Engineer: The target is the 4-vinyl reductase 4VR domain-containing protein.

Target sequence: MVFEKELKDLMKKGSSGKVSIKTYRMVTHGLQEISVGYSSALYFAGKKIAKNILADQIKGNDLKSIIKSLNSFFKKEGLGTLSIKEMTEKTATIILKNSASSSGMTPVGKPVCFFESGLMSGVLEVKTKKKVIVNEVLCGGLGDKIDEFLVKFE

Starting minibinder: NQTPEEEVQEQLEWVASQWAGVSLTAEQLAALKEIAGENNPDEVVAFFADRLAEGKTVDEAIELLKEKFQ

Predicted starting complex, target first:
Amino acid sequence: MVFEKELKDLMKKGSSGKVSIKTYRMVTHGLQEISVGYSSALYFAGKKIAKNILADQIKGNDLKSIIKSLNSFFKKEGLGTLSIKEMTEKTATIILKNSASSSGMTPVGKPVCFFESGLMSGVLEVKTKKKVIVNEVLCGGLGDKIDEFLVKFE
Amino acid sequence: NQTPEEEVQEQLEWVASQWAGVSLTAEQLAALKEIAGENNPDEVVAFFADRLAEGKTVDEAIELLKEKFQ
Repeated sequence: MVFEKELKDLMKKGSSGKVSIKTYRMVTHGLQEISVGYSSALYFAGKKIAKNILADQIKGNDLKSIIKSLNSFFKKEGLGTLSIKEMTEKTATIILKNSASSSGMTPVGKPVCFFESGLMSGVLEVKTKKKVIVNEVLCGGLGDKIDEFLVKFE
Repeated sequence: NQTPEEEVQEQLEWVASQWAGVSLTAEQLAALKEIAGENNPDEVVAFFADRLAEGKTVDEAIELLKEKFQ
């Protein structure tokens, strides 16, 4: 990763500045205005950052503890609040409340929270040592009041 | 440490799961990887996602990819 040192150094500094939700959405929604295909760029950017950088800060050895730890990061960074709706051996449904990407948005006919999907996927892959796919299935972009993600473990 | 080919494959698989709700068959994946290997893979993945988000099936999207990139 070209930015690995920069991002690792940034993660060590603790919070010193904030960006508004408007600016965050200009970047994340703006990329998706170029093409729906830039949803995959957001997902895999989040996944790569999670696998190489964020997962080092995430604690836990089971889904519940891993998501609790990831939720602390999400809340600290203003991304929203994560919880588990349900889980089985091979799947989980994760809820995101007050999503930075989608909360209160005008519906646009599709989900939009792909950076967050990627962060979840990457952390879970590192911590579970399984291949993980995360799909957003309810979203403010679809007109839903809350965001839901289907997680598949392989 | 994924190879570039493994990264493209993972992108194609995710796109199919997110926008079409399906897994790619071995034949579909092979066709997509061939097109992506002969072109800019970022453009191929984006075009594939756009077609699936419009409601095209995987097979319809592959045919449109062949028309555009081959």

Analyst: All structures here are computed, not measured, as is every verdict on whether a change strengthens, weakens or preserves binding.

Engineer: What does E7Q+S17I+A46G do?

Analyst: It is predicted to be neutral, so the starting sequence remains the working design. In the binder's first helix, Gln7 gives up a salt bridge to target Lys48, and Ile17 rests against target Asn135 where serine made a hydrogen bond. In the third helix, Gly46 only grazes the target, as alanine did. Individual effects could be cancelling.

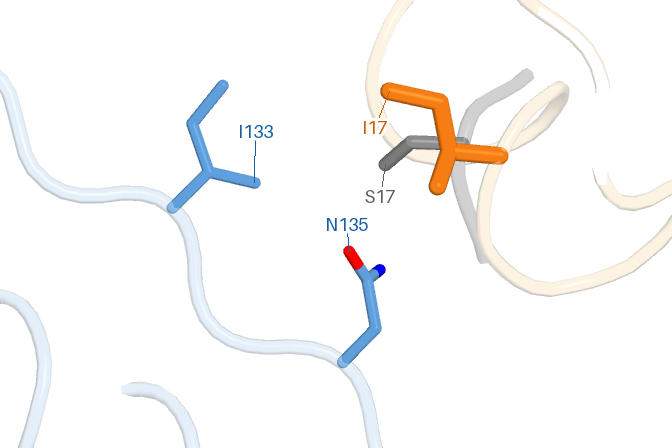
S17I beside target Ile133 and Asn135, with the old side chain gray, the new one orange and target residues blue. In every panel, a dashed line is a polar contact in that particular model; the discussion ignores those that don't recur across predictions.

Engineer: And A46I?

Analyst: This is expected to enhance affinity greatly. Alanine hardly reaches target Ser35 and Gly37, whereas isoleucine packs against Gly37 and Tyr38. The larger hydrophobic side chain probably fills space left open beside the target helix. This variant becomes the working design.

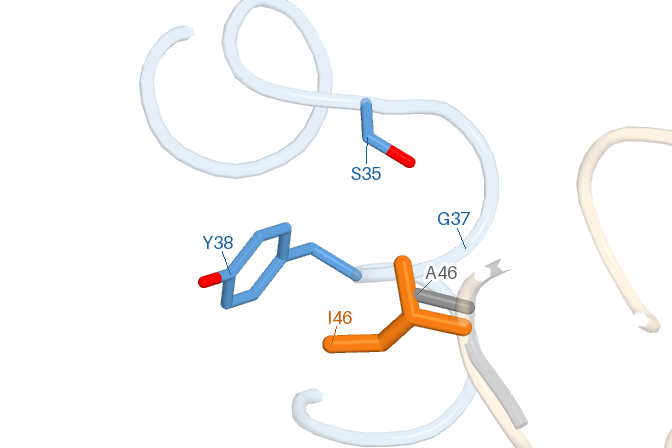
A46I with target Ser35, Gly37 and Tyr38.

Engineer: What about Q11K+N40D+E43D?

Analyst: The combination is predicted to be beneficial, and all three replacements are carried forward. Binder Lys11 lies against target Phe44, as glutamine did. Binder positions 40, in a loop, and 43, in the third helix, have no lasting target contact before or after. The contacts don't explain the gain.

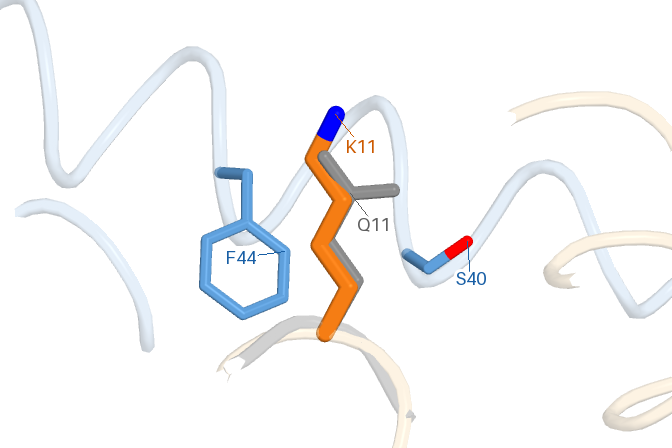
Q11K near target Ser40 and Phe44.

Engineer: How does V45I+A49R+D50N fare?

Analyst: It is expected to hurt badly and is set aside. Binder Asp50 hydrogen-bonds to target Ser35 and the backbone of Val36 and Gly37, but asparagine merely brushes Val36. Binder Arg49 now leans on Val36, Ile45 loses a faint touch with target Ser40, and binder Trp19 loses its hold on target Val36, Ser39 and Pro111. Lost hydrogen bonds and crowding could both contribute.

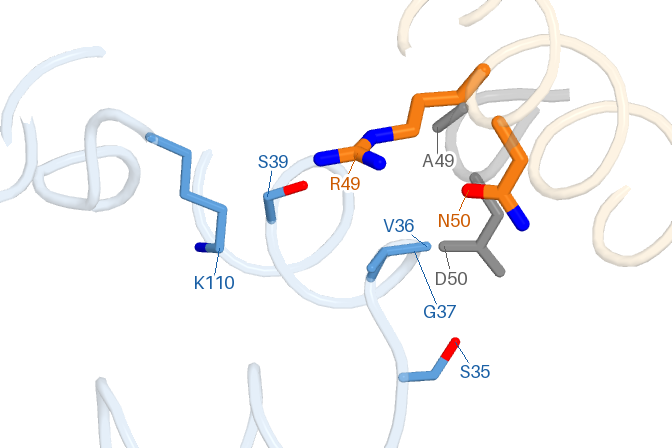
A49R+D50N with target Ser35, Val36, Gly37, Ser39 and Lys110.

Engineer: What happens with D50S?

Analyst: The replacement is expected to reduce affinity, so Asp50 stays. Serine keeps the hydrogen bonds to target Ser35 and Gly37 but not Val36, and binder Glu13 loses its salt bridge to target Lys131. A negative charge may suit this spot because it lies at the start of a target helix, where backbone NH groups are typically exposed.

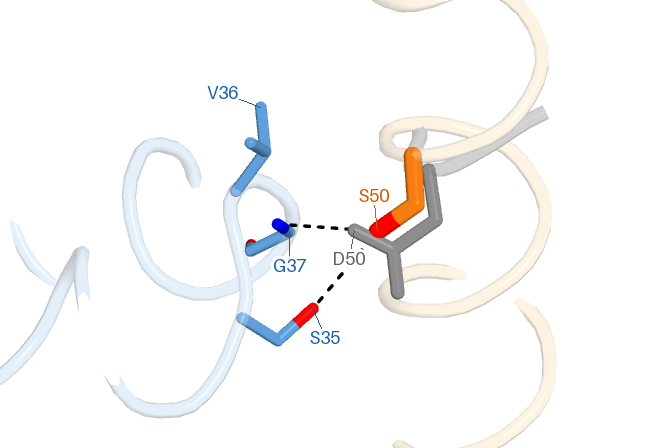
D50S with target Ser35, Val36 and Gly37.

Engineer: And E13P, in the first helix?

Analyst: That is predicted to be highly damaging and is dropped. The salt bridge to target Lys131 goes, and binder Glu10 loses target Phe44 and Lys47, although a few contacts form farther along. Proline cannot donate a backbone hydrogen bond, so it probably distorts this helix.

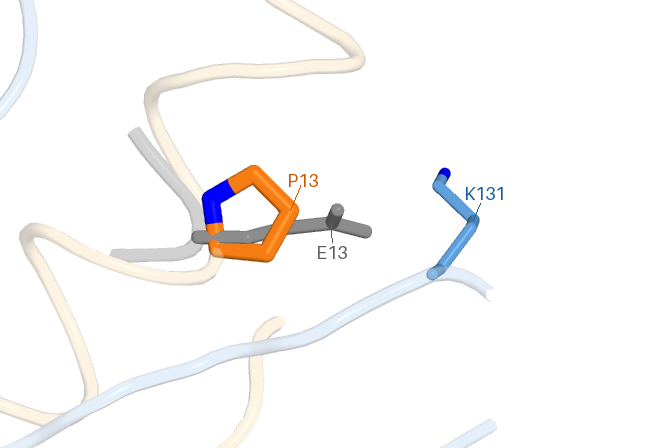
E13P with target Lys131.

Engineer: What comes of K11M+W19Y+I46A?

Analyst: It is expected to reduce affinity sharply, leaving the working design unchanged. Binder Met11 still meets target Phe44. Tyr19 keeps target Val36 and the hydrogen bond to Ser39, but lacks tryptophan's packing against Lys110, Pro111 and Phe114. Returning to Ala46 also undoes an earlier large gain, so the tyrosine's share is uncertain.

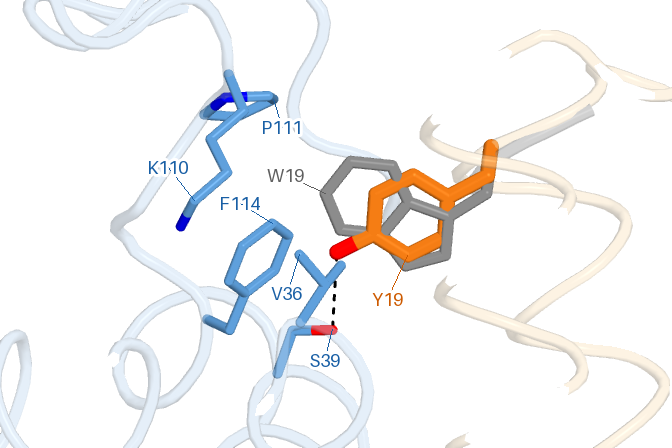
W19Y with target Val36, Ser39, Lys110, Pro111 and Phe114.

Engineer: And K11M alone?

Analyst: It is predicted to be tolerated, with no gain, so Lys11 stays. Both side chains lay a flexible stretch against target Phe44, and the positive charge appears dispensable. That points to binder positions 19 and 46 for the previous loss.

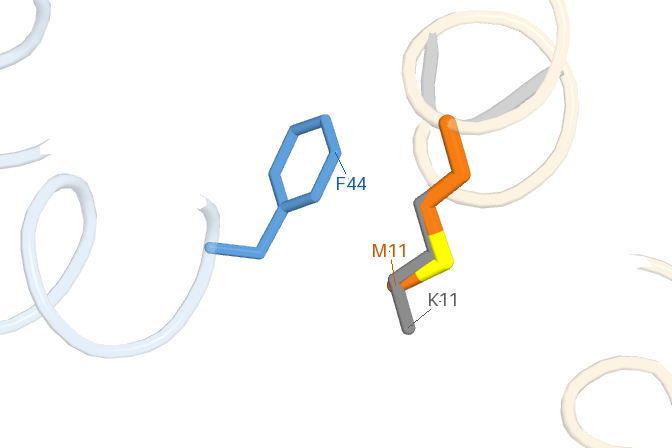
K11M against target Phe44.

Engineer: How about E10Q+Q18N+D50E?

Analyst: The prediction is strongly deleterious, and none is kept. Binder Gln10 loses glutamate's salt bridge to target Lys47 and its packing on Phe44. The shorter Asn18 scarcely reaches target Phe114 and Asn135 and drops the hydrogen bond to the Glu136 backbone. Glu50 retains target Ser35 and packs against Val36, but loses the backbone bonds. This variant cannot separate the three effects.

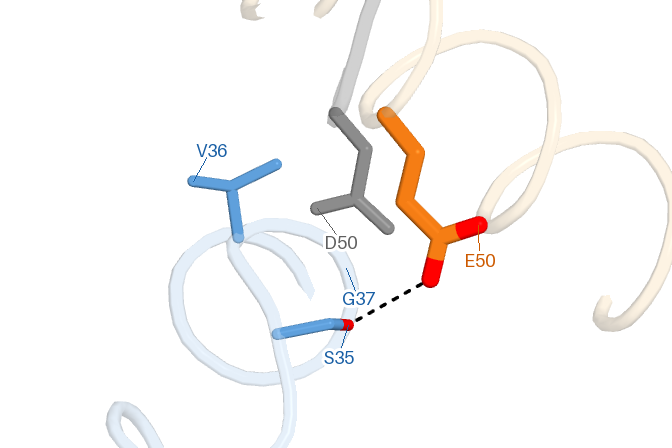
D50E with target Ser35, Val36 and Gly37.

Engineer: What does A49G do?

Analyst: It is expected to help, and it joins the working design. Alanine and glycine both make only glancing contact with target Gly37, so no new interaction accounts for the gain. Removing the methyl group may let the binder's third helix settle more comfortably.

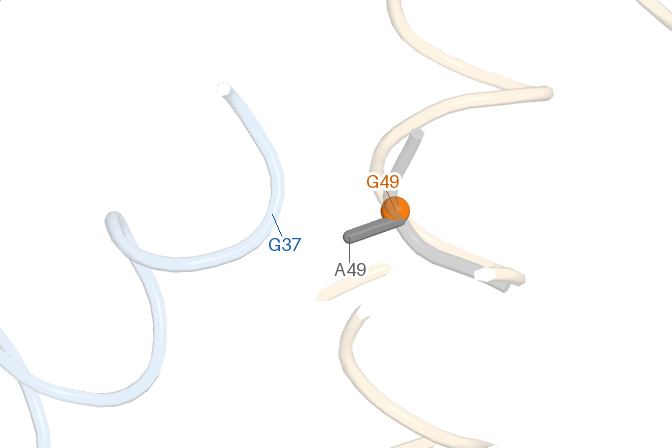
A49G beside target Gly37.

Engineer: And S17D?

Analyst: This is predicted to be very damaging, so Ser17 stays. Aspartate trades the hydrogen bond to target Asn135 for a salt bridge to Lys152. Meanwhile binder Trp14 and Gln18 lose their hydrogen bonds to the backbone of target Val134 and Glu136. The new pairing may pull the helix out of position along that strand.

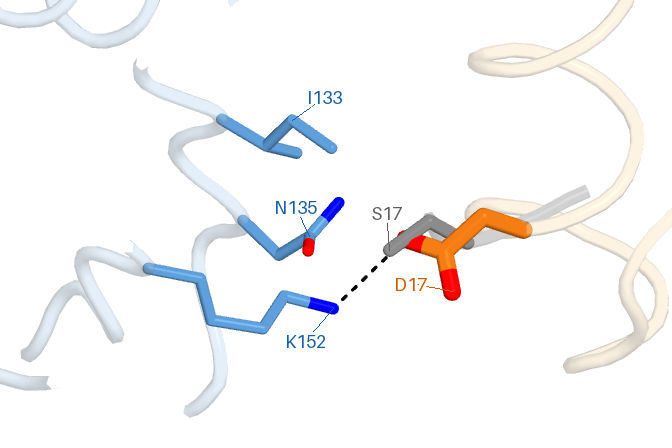
S17D with target Ile133, Asn135 and Lys152.

Engineer: What about G49N?

Analyst: It is expected to hurt, and glycine is retained. Asparagine adds packing against target Gly37 and hydrogen bonds to Ser39 and the Ser40 backbone, but binder Trp19 loses its own bond to Ser39. Since glycine also outdoes alanine, this position seems best left without a side chain.

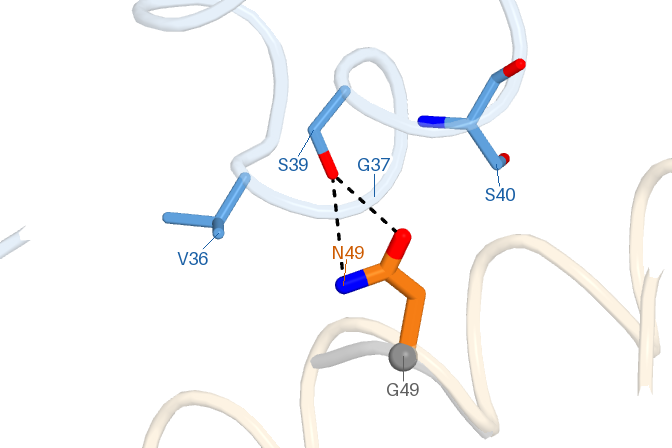
G49N with target Val36, Gly37, Ser39 and Ser40.

Engineer: How does W19L+V22T+I46V turn out?

Analyst: It is expected to reduce affinity substantially and is not adopted. Binder Leu19 holds only target Val36, losing the Ser39 hydrogen bond and the packing against Lys110, Pro111 and Phe114. Binder loop position 22 has no stable contact either way, and Val46 still meets target Gly37 and Tyr38. Losing the broad indole ring is the likeliest cause, though it isn't isolated.

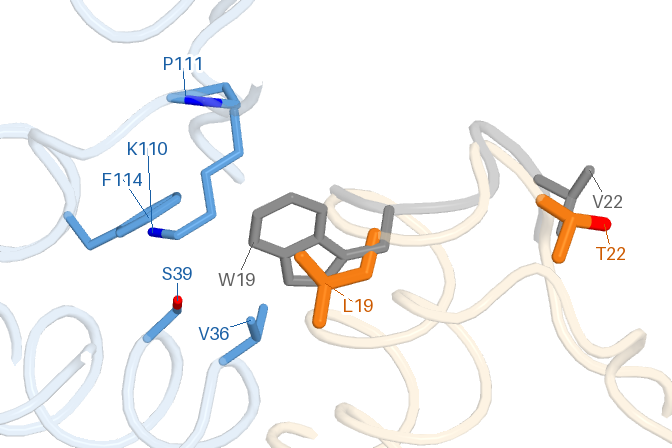
W19L+V22T with target Val36, Ser39, Lys110, Pro111 and Phe114.

Engineer: And Q18H?

Analyst: Histidine is predicted to be severely deleterious, so Gln18 stays. It keeps target Phe114 and hydrogen-bonds to Asn135, but misses the Glu136 backbone. Binder Trp14 also loses its bond to the backbone of target Val134. A rigid ring probably cannot follow glutamine's path along the strand.

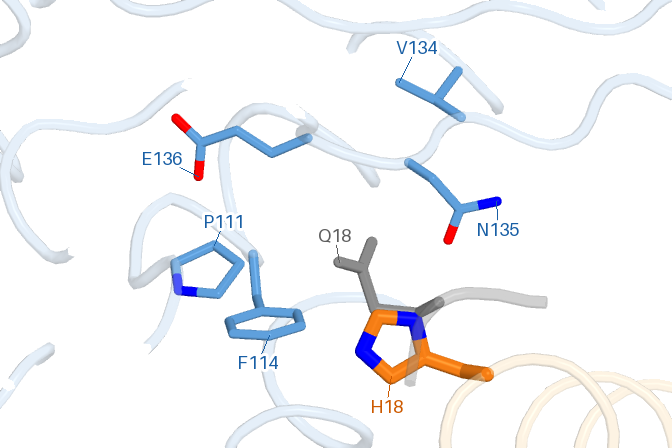
Q18H with target Pro111, Phe114, Val134, Asn135 and Glu136.

Engineer: What happens with W14G?

Analyst: It is expected to hurt severely and is discarded. Tryptophan nestles among target Ser39, Ser40, Tyr43, Phe44 and Phe114 and hydrogen-bonds to the Val134 backbone. With glycine, no reliable bound arrangement is predicted. The ring appears to be a central anchor, and glycine may weaken the helix too.

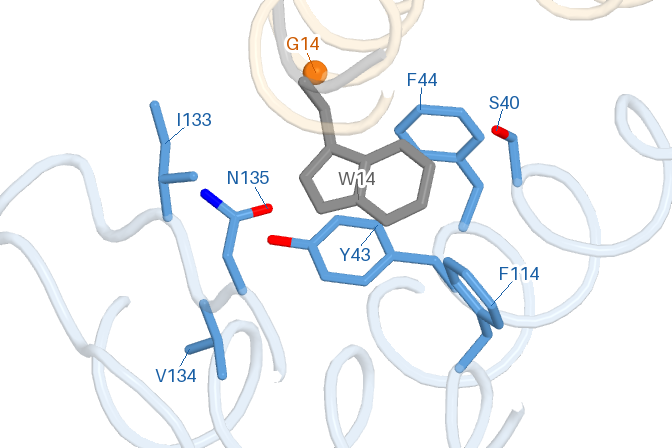
W14G with target Ser40, Tyr43, Phe44, Phe114 and Val134.

Engineer: And I46V by itself?

Analyst: The prediction is neutral, and Ile46 stays. Valine preserves the packing against target Gly37 and Tyr38, so a smaller branched side chain seems sufficient. This strengthens the case against Leu19 in the earlier combination.

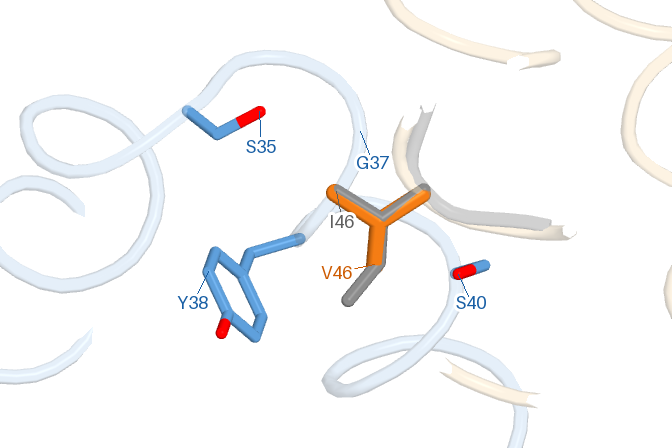
I46V with target Ser35, Gly37, Tyr38 and Ser40.

Engineer: What about Q18E?

Analyst: It is expected to reduce affinity, so glutamine remains. Glutamate keeps the contacts with target Phe114, Asn135 and the Glu136 backbone, and even adds a hydrogen bond to Asn135. Contacts alone don't explain the loss, but partly burying a negative charge near target Glu136 could be costly.

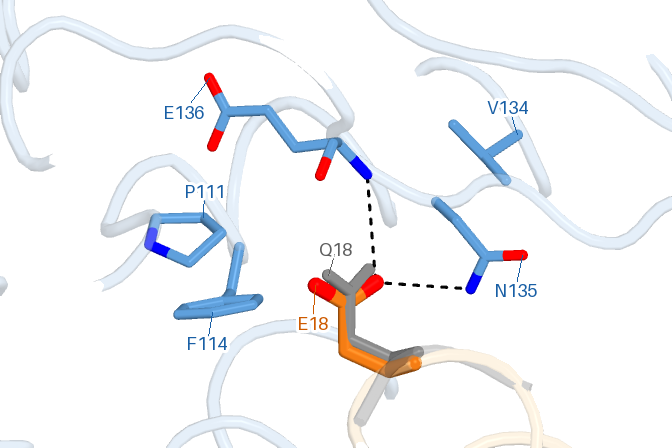
Q18E with target Pro111, Phe114, Val134, Asn135 and Glu136.

Engineer: And D50E alone?

Analyst: It is predicted to be tolerated without improvement, so Asp50 stays. Glutamate keeps the bond to target Ser35 and exchanges the backbone bonds for packing against Val36. Compared with serine, this suggests that charge matters more than the exact bonds. It also shifts suspicion for the earlier triple replacement toward E10Q and Q18N.

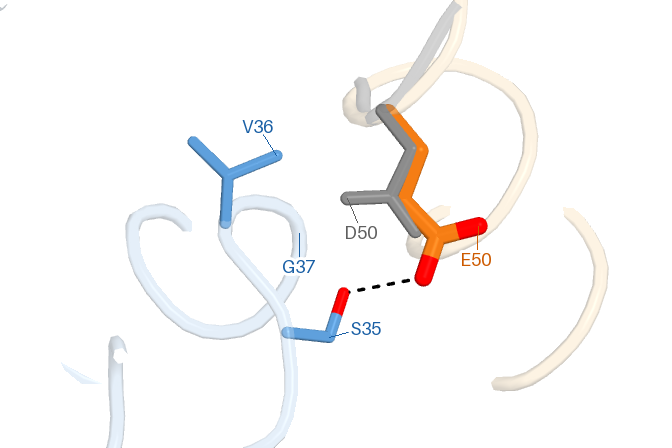
D50E beside target Ser35, Val36 and Gly37.

Engineer: Which design is best overall?

Analyst: The one carrying Q11K+N40D+E43D+A46I+A49G. It is predicted to bind far better than the start, with a confidently modelled interface.

Final sequence: NQTPEEEVQEKLEWVASQWAGVSLTAEQLAALKEIAGENDPDDVVIFFGDRLAEGKTVDEAIELLKEKFQ

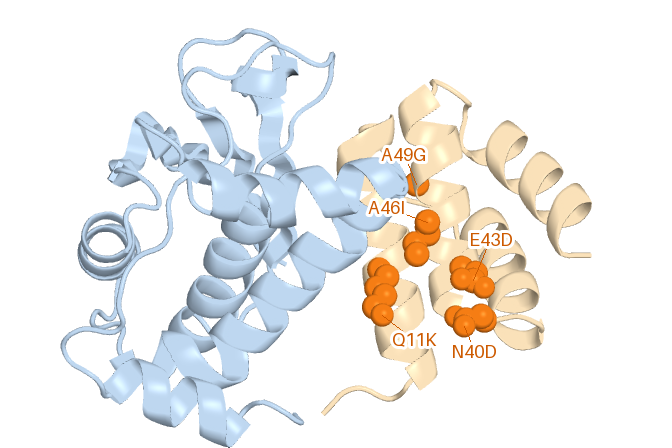
The final complex, with the target pale blue, the binder pale orange and side chains that differ from the start as orange spheres.

Engineer: What does this target want from a binder?

Analyst: In the binder's first helix, the predictions favor Trp14 in the target's aromatic patch and Trp19 spanning target Val36, Pro111 and Phe114. Uncharged Gln18 and Ser17 suit the strand around target Asn135. Glu10 pairs with target Lys47, while lysine or methionine at binder position 11 covers target Phe44.

In the third helix, they favor isoleucine or valine at 46 against target Gly37 and Tyr38, glycine at 49, and an acidic residue at 50 near target Ser35, with Ala53 resting on target Val36.

They argue against shrinking either tryptophan, proline at 13, aspartate at 17, histidine or glutamate at 18, bulk at 49 and serine at 50. A new salt bridge or hydrogen bond is not expected to help when it comes at the expense of these anchors.